# Substitutions in a minibinder against an N-acetyltransferase domain-containing protein

The target was an N-acetyltransferase domain-containing protein, possibly represented here by a single domain.

Target sequence: MADPKLRDDREKGRLEAYEDGEFVGHIAYFTLVFDPAALVPVHTIVEPAHEGKGIGSTLVREFYAMAAREGVPVVPLCPYAAKWAQRHPDEAPVPSAELVKEAERQAKEHPGL

Starting minibinder, 79 residues: SSPLSPAELRREIAAKARRIAENMVRLTRNRDPEAQRRLLARFMREYRERNRGNPREELAYKMLPPALLEVLAEAAAAQ

A model of the two together, with the target as the first chain:
């Protein structure tokens, strides 16, 4: 089985996963433009036909890897991502309380996410 | 301690604008130039709307375009 291909659509705020050209899931997120910045995942969604294959964990791991490459923290408002982060502290640095508070405040400006 | 002088306040706001510009460039790095331009424009609009009516943040907003040009030029020179 080939690893899923991941595609980041920063403008739509989606990190998408594909297996053999088929869409299998995504993370919906927004960018927190603040001092400091962050990426804020709000939903992790795996297509029902592809559940139980580790796609959700793969999406979250790559989301954190993407953020690390960009030098920005992650504030996981998505419960799935938050649980993953608790289990993988070496890959998921904890954001400051100040940043979490600001991410929660700005999330109210994106109620559709 | 004493309130900031006007010059100290301006320097603090300029430093904040520079940090925000660095963050905007970091968040748009590794995108094609047109996508980067669209994202930066959106970030500028969102920053202004979020901070409308806050005098310090409106001054920081005015400092953002030159700060962005500096950060983008530095990033290009590092490549």
């Amino acid at each position: 089985m080939a690893d899923p291909k991941l595609r980041d659509d920063r403008e739509k705020g989606r990190l998408e996963a594909y297996e053999d050209g088929e869409f299998v899931g995504h993370i919906a997120y927004f960018t927190l433009v603040f001092d400091p910045a962050a990426l804020v995942p709000v939903h992790t969604i795996v297509e029902p036909a592809h559940e139980g294959k580790g796609i959700g964990s793969t999406l979250v791991r790559e989301f954190y890897a993407m953020a690390a490459r960009e030098g920005v923290p992650v504030v996981p408002l998505c419960p799935y991502a938050a649980k993953w982060a608790q289990r993988h502290p070496d890959e998921a640095p904890v954001p400051s309380a100040e940043l979490v508070k600001e991410a929660e405040r700005q999330a109210k400006e994106h109620p559709g996410l | 301690s004493s309130p900031l002088s006007p010059a100290e306040l301006r320097r603090e706001i300029a430093a904040k604008a520079r940090r925000i510009a660095e963050n905007m460039v970091r968040l748009t790095r590794n995108r094609d130039p047109e996508a980067q331009r669209r994202l930066l424009a959106r970030f500028m609009r969102e920053y202004r709307e979020r901070n409308r009516g806050n005098p310090r943040e409106e001054l920081a907003y005015k400092m953002l375009p030159p700060a962005l040009l500096e950060v983008l030029a530095e990033a290009a020179a590092a490549q």

All structures and binding outcomes described here came from computation, and none was measured in an experiment.

## Helices 1 and 2 and their connecting loop

The first candidate carried R31Q, in the loop between binder helices 1 and 2, and was predicted to be advantageous relative to the starting design. The arginine had formed salt bridges with target D8 and E70, but it had also lain against target R10, bringing positive charges together. Glutamine gave up the salt bridges, hydrogen-bonded to target D8 and stayed in contact with R10. Relief of the repulsion may have outweighed the lost pairings, making a neutral polar group a better fit for this patch of mixed charge. R31Q was carried forward.

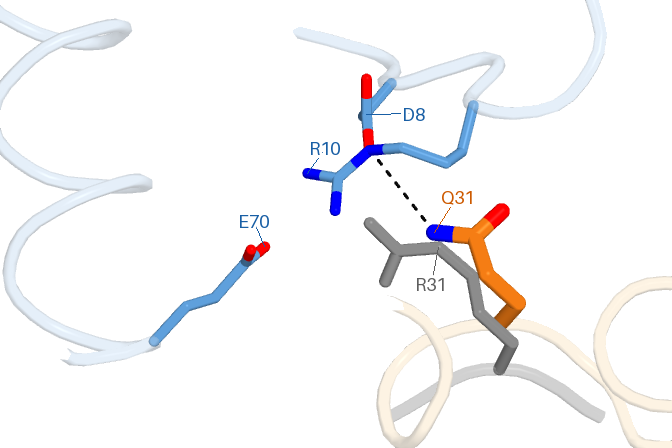
R31Q beside target D8, R10 and E70, with the old side chain in gray, the new one in orange and target residues in blue. Only one of the repeated predictions is pictured each time, with dashes for its possible hydrogen bonds; the text follows the consensus of the predictions, so the two can differ.

With N23H in helix 1, predicted binding was reduced relative to the best design so far. The asparagine had hydrogen-bonded to the backbone of target F34 while resting on target A37. Histidine kept the A37 contact but not the hydrogen bond, and binder R26 drew away from target G71 and V72. Although histidine can form hydrogen bonds, its ring probably could not reproduce the geometry of the smaller amide. N23 was retained.

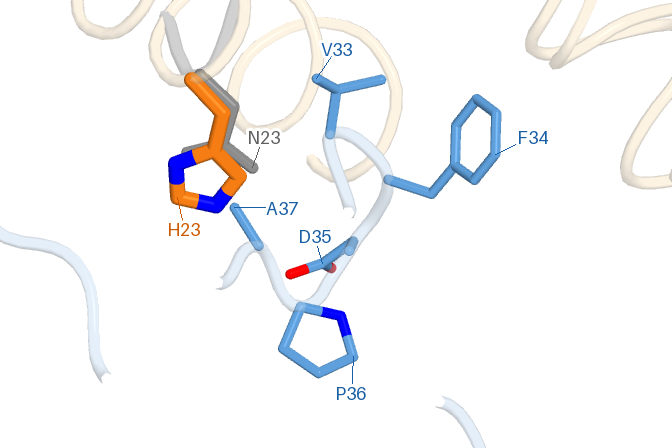
N23H and the target segment from V33 to A37.

R19K, also in helix 1, was predicted to be tolerated, with binding about the same. Lysine preserved the salt bridge that arginine had made with target D35 and also packed against that residue. In this background, either positive side chain seemed able to serve the aspartate. Having brought no clear gain, the substitution was not adopted.

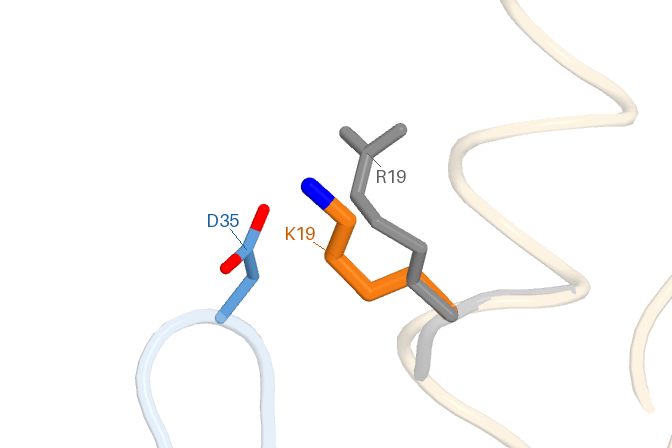
R19K next to target D35.

Predicted binding was essentially unchanged by E46Q in helix 2. Glutamate and glutamine both lay against target F34, which suggested that this contact depended on their similar shape more than on charge. Binder R26 lost its packing against target E70, G71 and V72 without an evident net cost. The design kept E46.

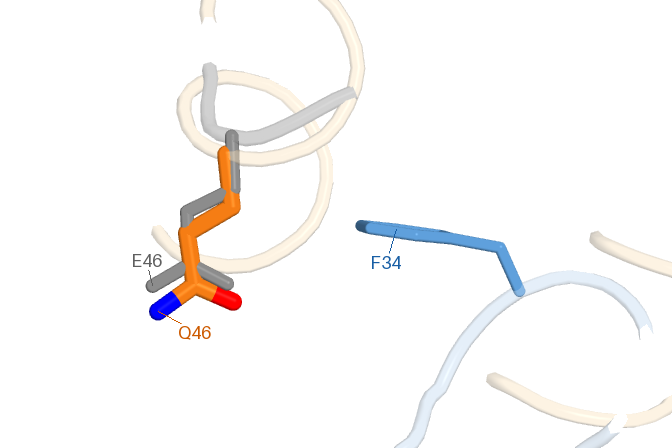
E46Q alongside target F34.

The helix 2 substitution R42I was computed to be strongly unfavorable. Arginine had reached the backbone of target E11 with a hydrogen bond, whereas isoleucine only grazed that residue. Binder Q31 also lost its contact with the neighboring target R10. A short, branched hydrocarbon has neither the reach nor the donor groups of arginine, so the binder probably lost an anchor on this target loop. The candidate was discarded.

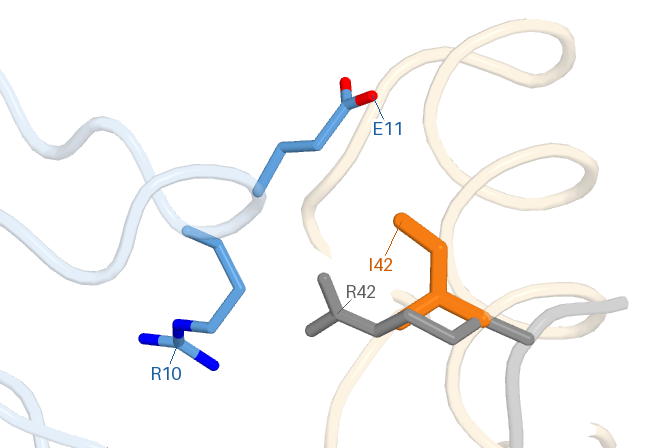
R42I with target R10 and E11.

R26F, in helix 1, was predicted to diminish binding sharply. The arginine had hydrogen-bonded to the backbone of target E70 and stretched along E70, G71 and V72. Phenylalanine still touched target E70 and V72 but made no hydrogen bond. Nearby, binder L27 lost contact with target V33 and V72, and binder M24 with target F34. The rigid ring may therefore have disturbed its neighbors as well as removing a polar contact, and R26 stayed.

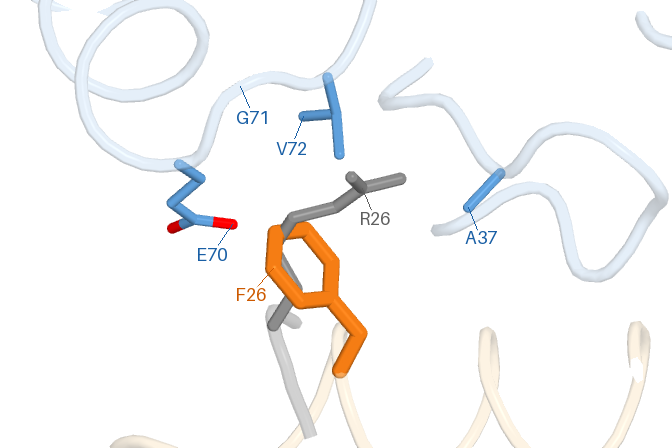
R26F among target A37, E70, G71 and V72.

## The periphery of helices 2 and 3

The next candidate introduced R48P into helix 2 and was predicted to boost binding. Neither arginine nor proline made a persistent contact with the target. Elsewhere, binder K16 gained a salt bridge with target D35, and both K16 and R19 packed against that aspartate, while binder I20 and M24 lost contact with target F34. Proline restricts the backbone and can bend a helix, so it may have altered how the binder sat, but the contacts did not establish a cause. R48P joined R31Q in the best design so far.

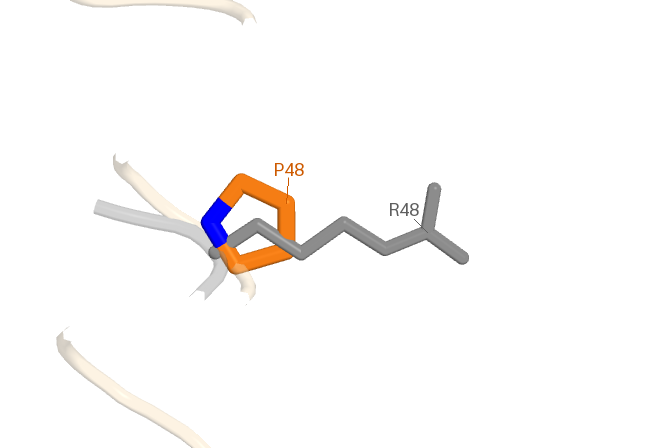
R48P, with the old binder laid onto the new pose and no target residue near enough to be drawn.

P65Q, in helix 3, was computed to be unfavorable. This position had no lasting contact with the target before or after the change, and the only loss at the interface was that of binder Y47 against target V33. The proline may have helped to maintain the binder's shape, although the contacts offered little explanation. P65 was kept.

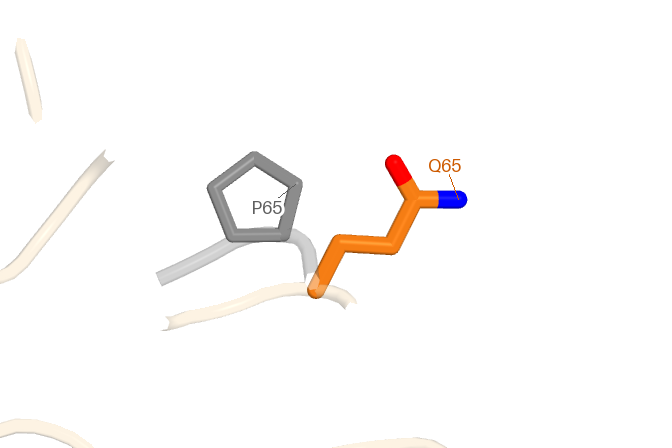
P65Q, with no target residue close enough to appear.

## The nonpolar patch and its charged flanks

R19K was tried again, now with R48P present, and was predicted to be damaging. Like arginine, the lysine packed against target D35 and formed a salt bridge with it. However, binder K16 lost its own packing and salt bridge with D35, and binder L27 shifted from target T31 to V33. The K16 pairing had appeared only with R48P, which might explain why the same substitution had been harmless earlier. Even a conservative exchange could depend on its background, and R19 remained.

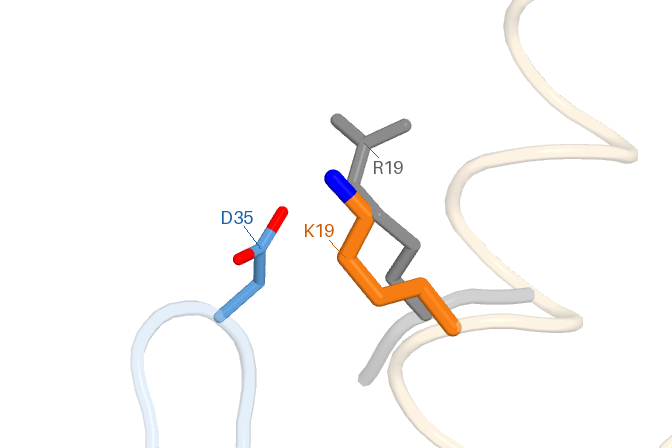
R19K and the nearby target residue D35.

Predicted binding was greatly reduced by L27Y in helix 1. Leucine had nestled among target T31, A37 and V72, with its backbone hydrogen-bonded to target R10. Tyrosine preserved that bond and the T31 contact, but exchanged A37 and V72 for target L39, and binder M24 came off target V33. This largely nonpolar site appeared poorly suited to a long aromatic side chain with a polar tip. The substitution was not kept.

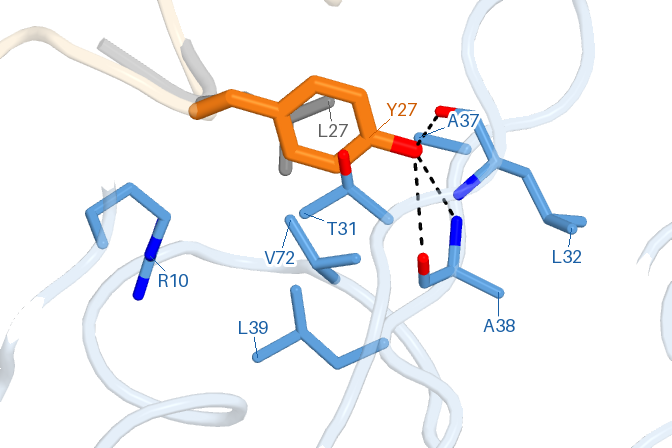
L27Y surrounded by target R10, T31, L32, A37, A38, L39 and V72.

A candidate with L39P in binder helix 2 was predicted to be severely damaging. The leucine had rested against target R10 and E11. The variant could not be placed reliably on the target, so its contacts could not be described. Proline lacks the backbone hydrogen needed for helical hydrogen bonding, and here it plausibly distorted a contacting stretch of helix while also removing the leucine's packing surface. The binder retained L39.

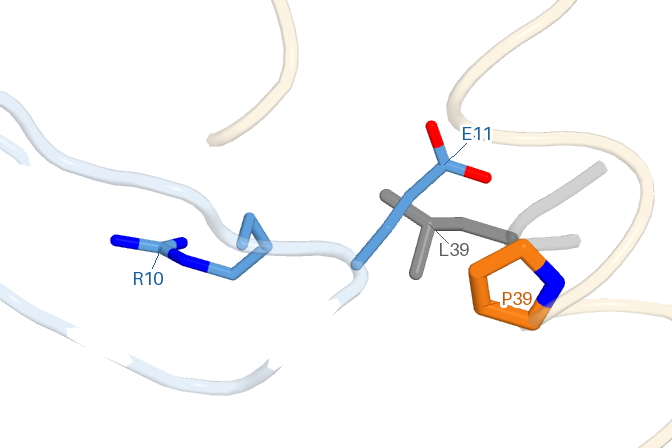
L39P near target R10 and E11, with the variant laid onto the earlier design's pose.

F43Y added a hydroxyl to an aromatic ring in helix 2 and was predicted to diminish binding. Phenylalanine had contacted target V33, and tyrosine reached both V33 and F34. Some contacts were gained along helix 1, but binder Y47, R50 and E57 lost their packing against target V33, L113 and F34, respectively. The hydroxyl found no hydrogen-bond partner on the target and may have been costly to accommodate beside nonpolar side chains. F43 was left in place.

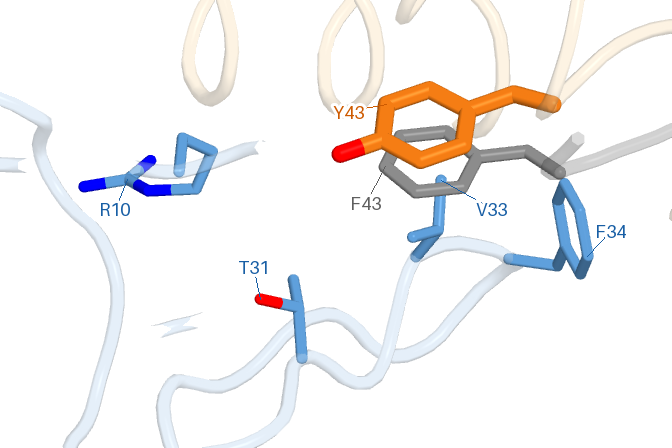
F43Y with target R10, T31, V33 and F34.

A35Y, early in helix 2, was computed to be highly unfavorable. Alanine had made only glancing contact with target E11. Tyrosine packed against E11 and hydrogen-bonded to its backbone and to target D9, gains that did not account for the outcome. Meanwhile, binder Q31, K16 and Y47 lost packing against target R10, D35 and V33, respectively. The added bulk may have pushed the binder into a poorer overall fit, and the candidate was set aside.

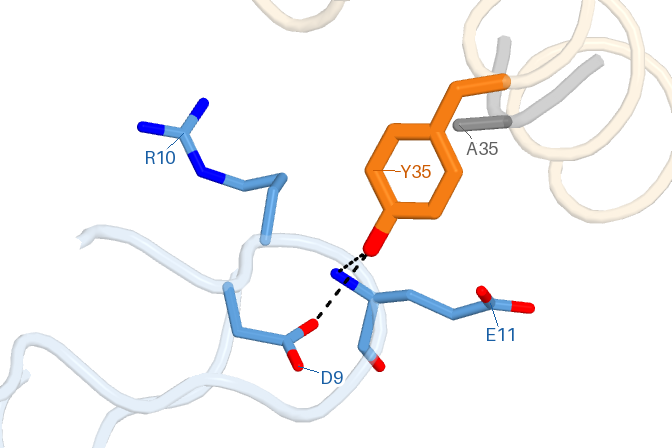
A35Y beside target D9, R10 and E11.

The charge reversal K16E in helix 1 was predicted to diminish binding substantially. Lysine had lain against target D35 and formed a salt bridge with it, whereas glutamate placed a negative charge near the same carboxylate. Several contacts around target T31, V33 and F34 were also rearranged. The replacement of attraction by repulsion was the simplest interpretation, and K16 was preserved.

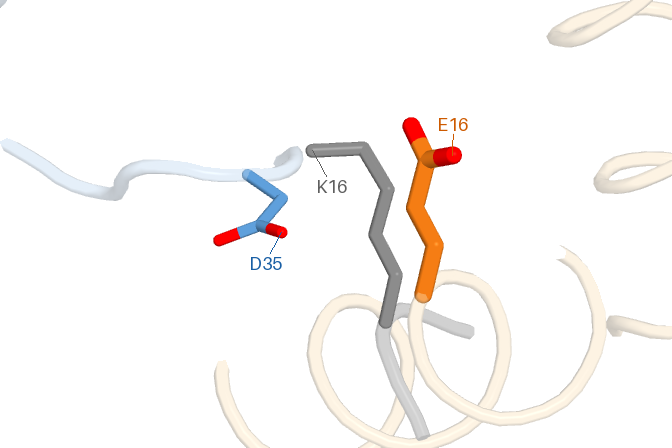
K16E opposite target D35.

With A14S, also in helix 1, predicted binding was effectively unchanged. Neither alanine nor serine engaged the target in a sustained way, and no contacts changed elsewhere. A small polar group was apparently acceptable at this position, but it offered no advantage and was not carried forward.

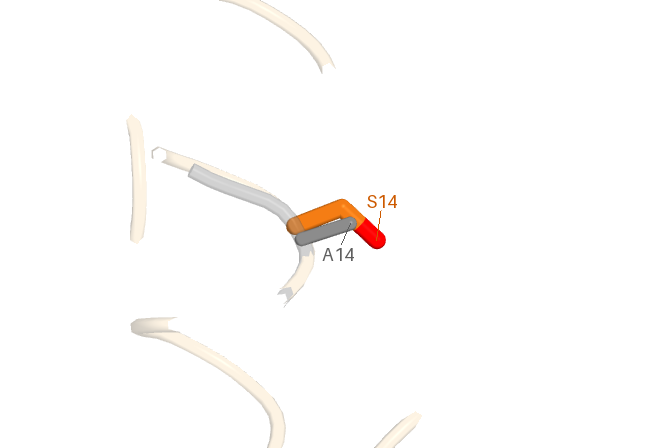
A14S, with no target residue within drawing range.

## Contacts around target V33 and the R10–E11 loop

Y47F removed a hydroxyl from helix 2 and was computed to be favorable. Both rings packed against target V33, so the direct contact was conserved. Elsewhere, binder N54 gained a hydrogen bond to target E102, and binder K16 ceased to pack against target D35 while keeping its salt bridge. A wholly nonpolar ring may have suited the valine better, in keeping with the preference at binder position 43, although the new hydrogen bond could also have contributed. Y47F was added to the best design so far.

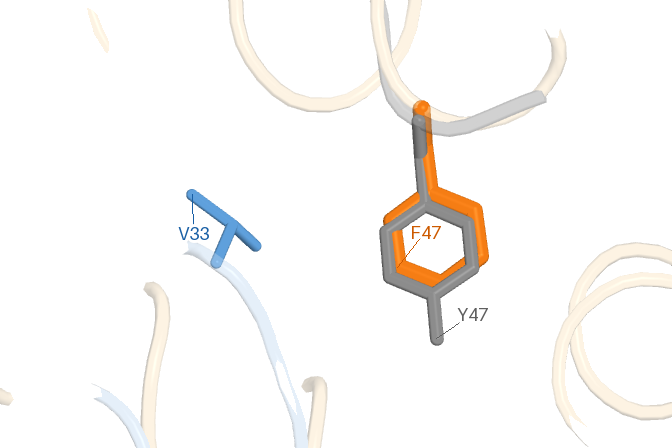
Y47F next to target V33.

In that background, R42N in helix 2 was predicted to be very damaging. The arginine's hydrogen bond to the backbone of target E11 disappeared, and asparagine made no stable contact with the target. As with R42I, binder Q31 also lost its packing against target R10. Because a polar and a nonpolar replacement had fared similarly, the position seemed to need reach as well as hydrogen-bonding ability. R42 was again retained.

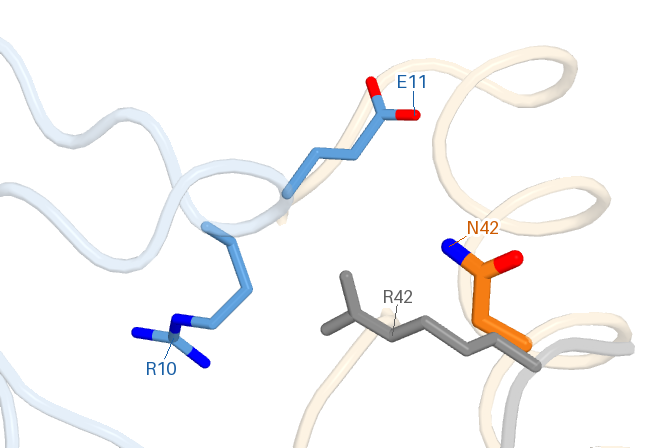
R42N near target R10 and E11.

L27F, in helix 1, was computed to be unfavorable. Phenylalanine kept the backbone hydrogen bond to target R10 and the leucine's contacts with target T31, A37 and V72, and extended to target V33, A38 and L39. The broader contact did not explain the decline, though the ring may have crowded a site better fitted to leucine. Tyrosine had carried a larger penalty in an earlier background, consistent with an additional cost for its hydroxyl. L27 was kept.

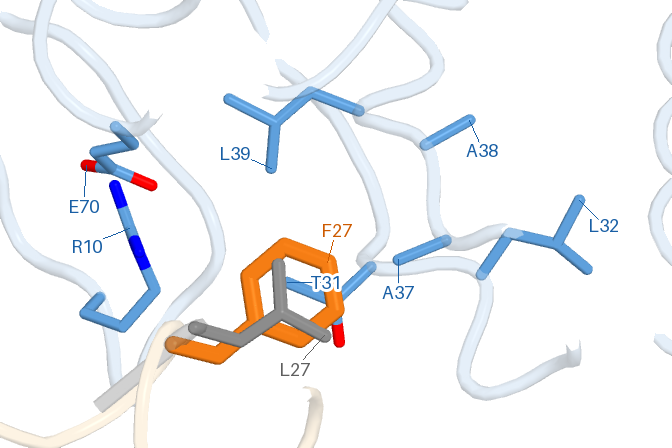
L27F among target R10, T31, L32, A37, A38, L39 and E70.

## The complete interface

The best design overall was R31Q+R48P+Y47F. Its predicted binding was greatly improved over that of the starting design, and its interface was modelled with confidence.

Final sequence: SSPLSPAELRREIAAKARRIAENMVRLTRNQDPEAQRRLLARFMREFPERNRGNPREELAYKMLPPALLEVLAEAAAAQ

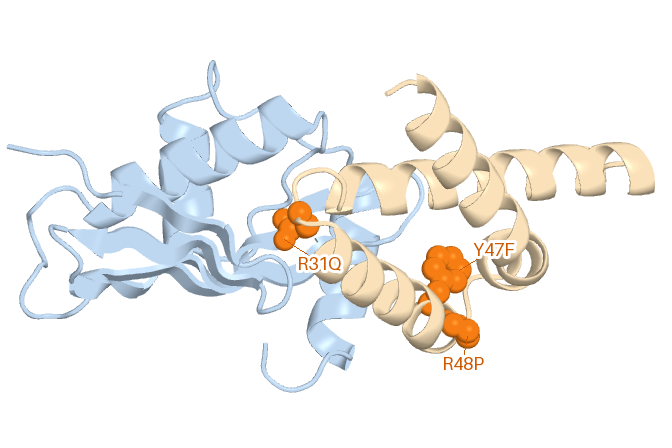
The whole final complex, with the target in pale blue, the binder in pale orange and the side chains that differ from the start as orange spheres.

The predictions favored a binder that covered target T31, V33, A37 and V72 with nonpolar side chains of suitable size. Binder M24, L27, F43 and F47 supplied this surface, with leucine preferred to either aromatic residue tried at position 27 and phenylalanine preferred to tyrosine at positions 43 and 47.

Around that patch, the predictions favored specific polar partners. Binder K16 and R19 offered positive charge to target D35, while binder N23 and R42 hydrogen-bonded to the target backbone at F34 and E11, respectively. Arginine was preferred to phenylalanine at binder position 26, and neutral glutamine to arginine at position 31, beside target R10. Binder R38 formed a salt bridge with target E11, and binder L39 lay against the same loop. Outside the contact surface, proline was favored at binder positions 48 and 65 for reasons that remained uncertain.

The changes to avoid, according to the predictions, were like charges beside target D35 or R10, shorter replacements for binder R42, rings at binder positions 23, 26, 27 and 35, and proline at binder position 39. Additional contacts alone did not ensure better predicted binding, which appeared to depend more on matching size, charge and hydrogen-bond geometry without disturbing neighboring residues.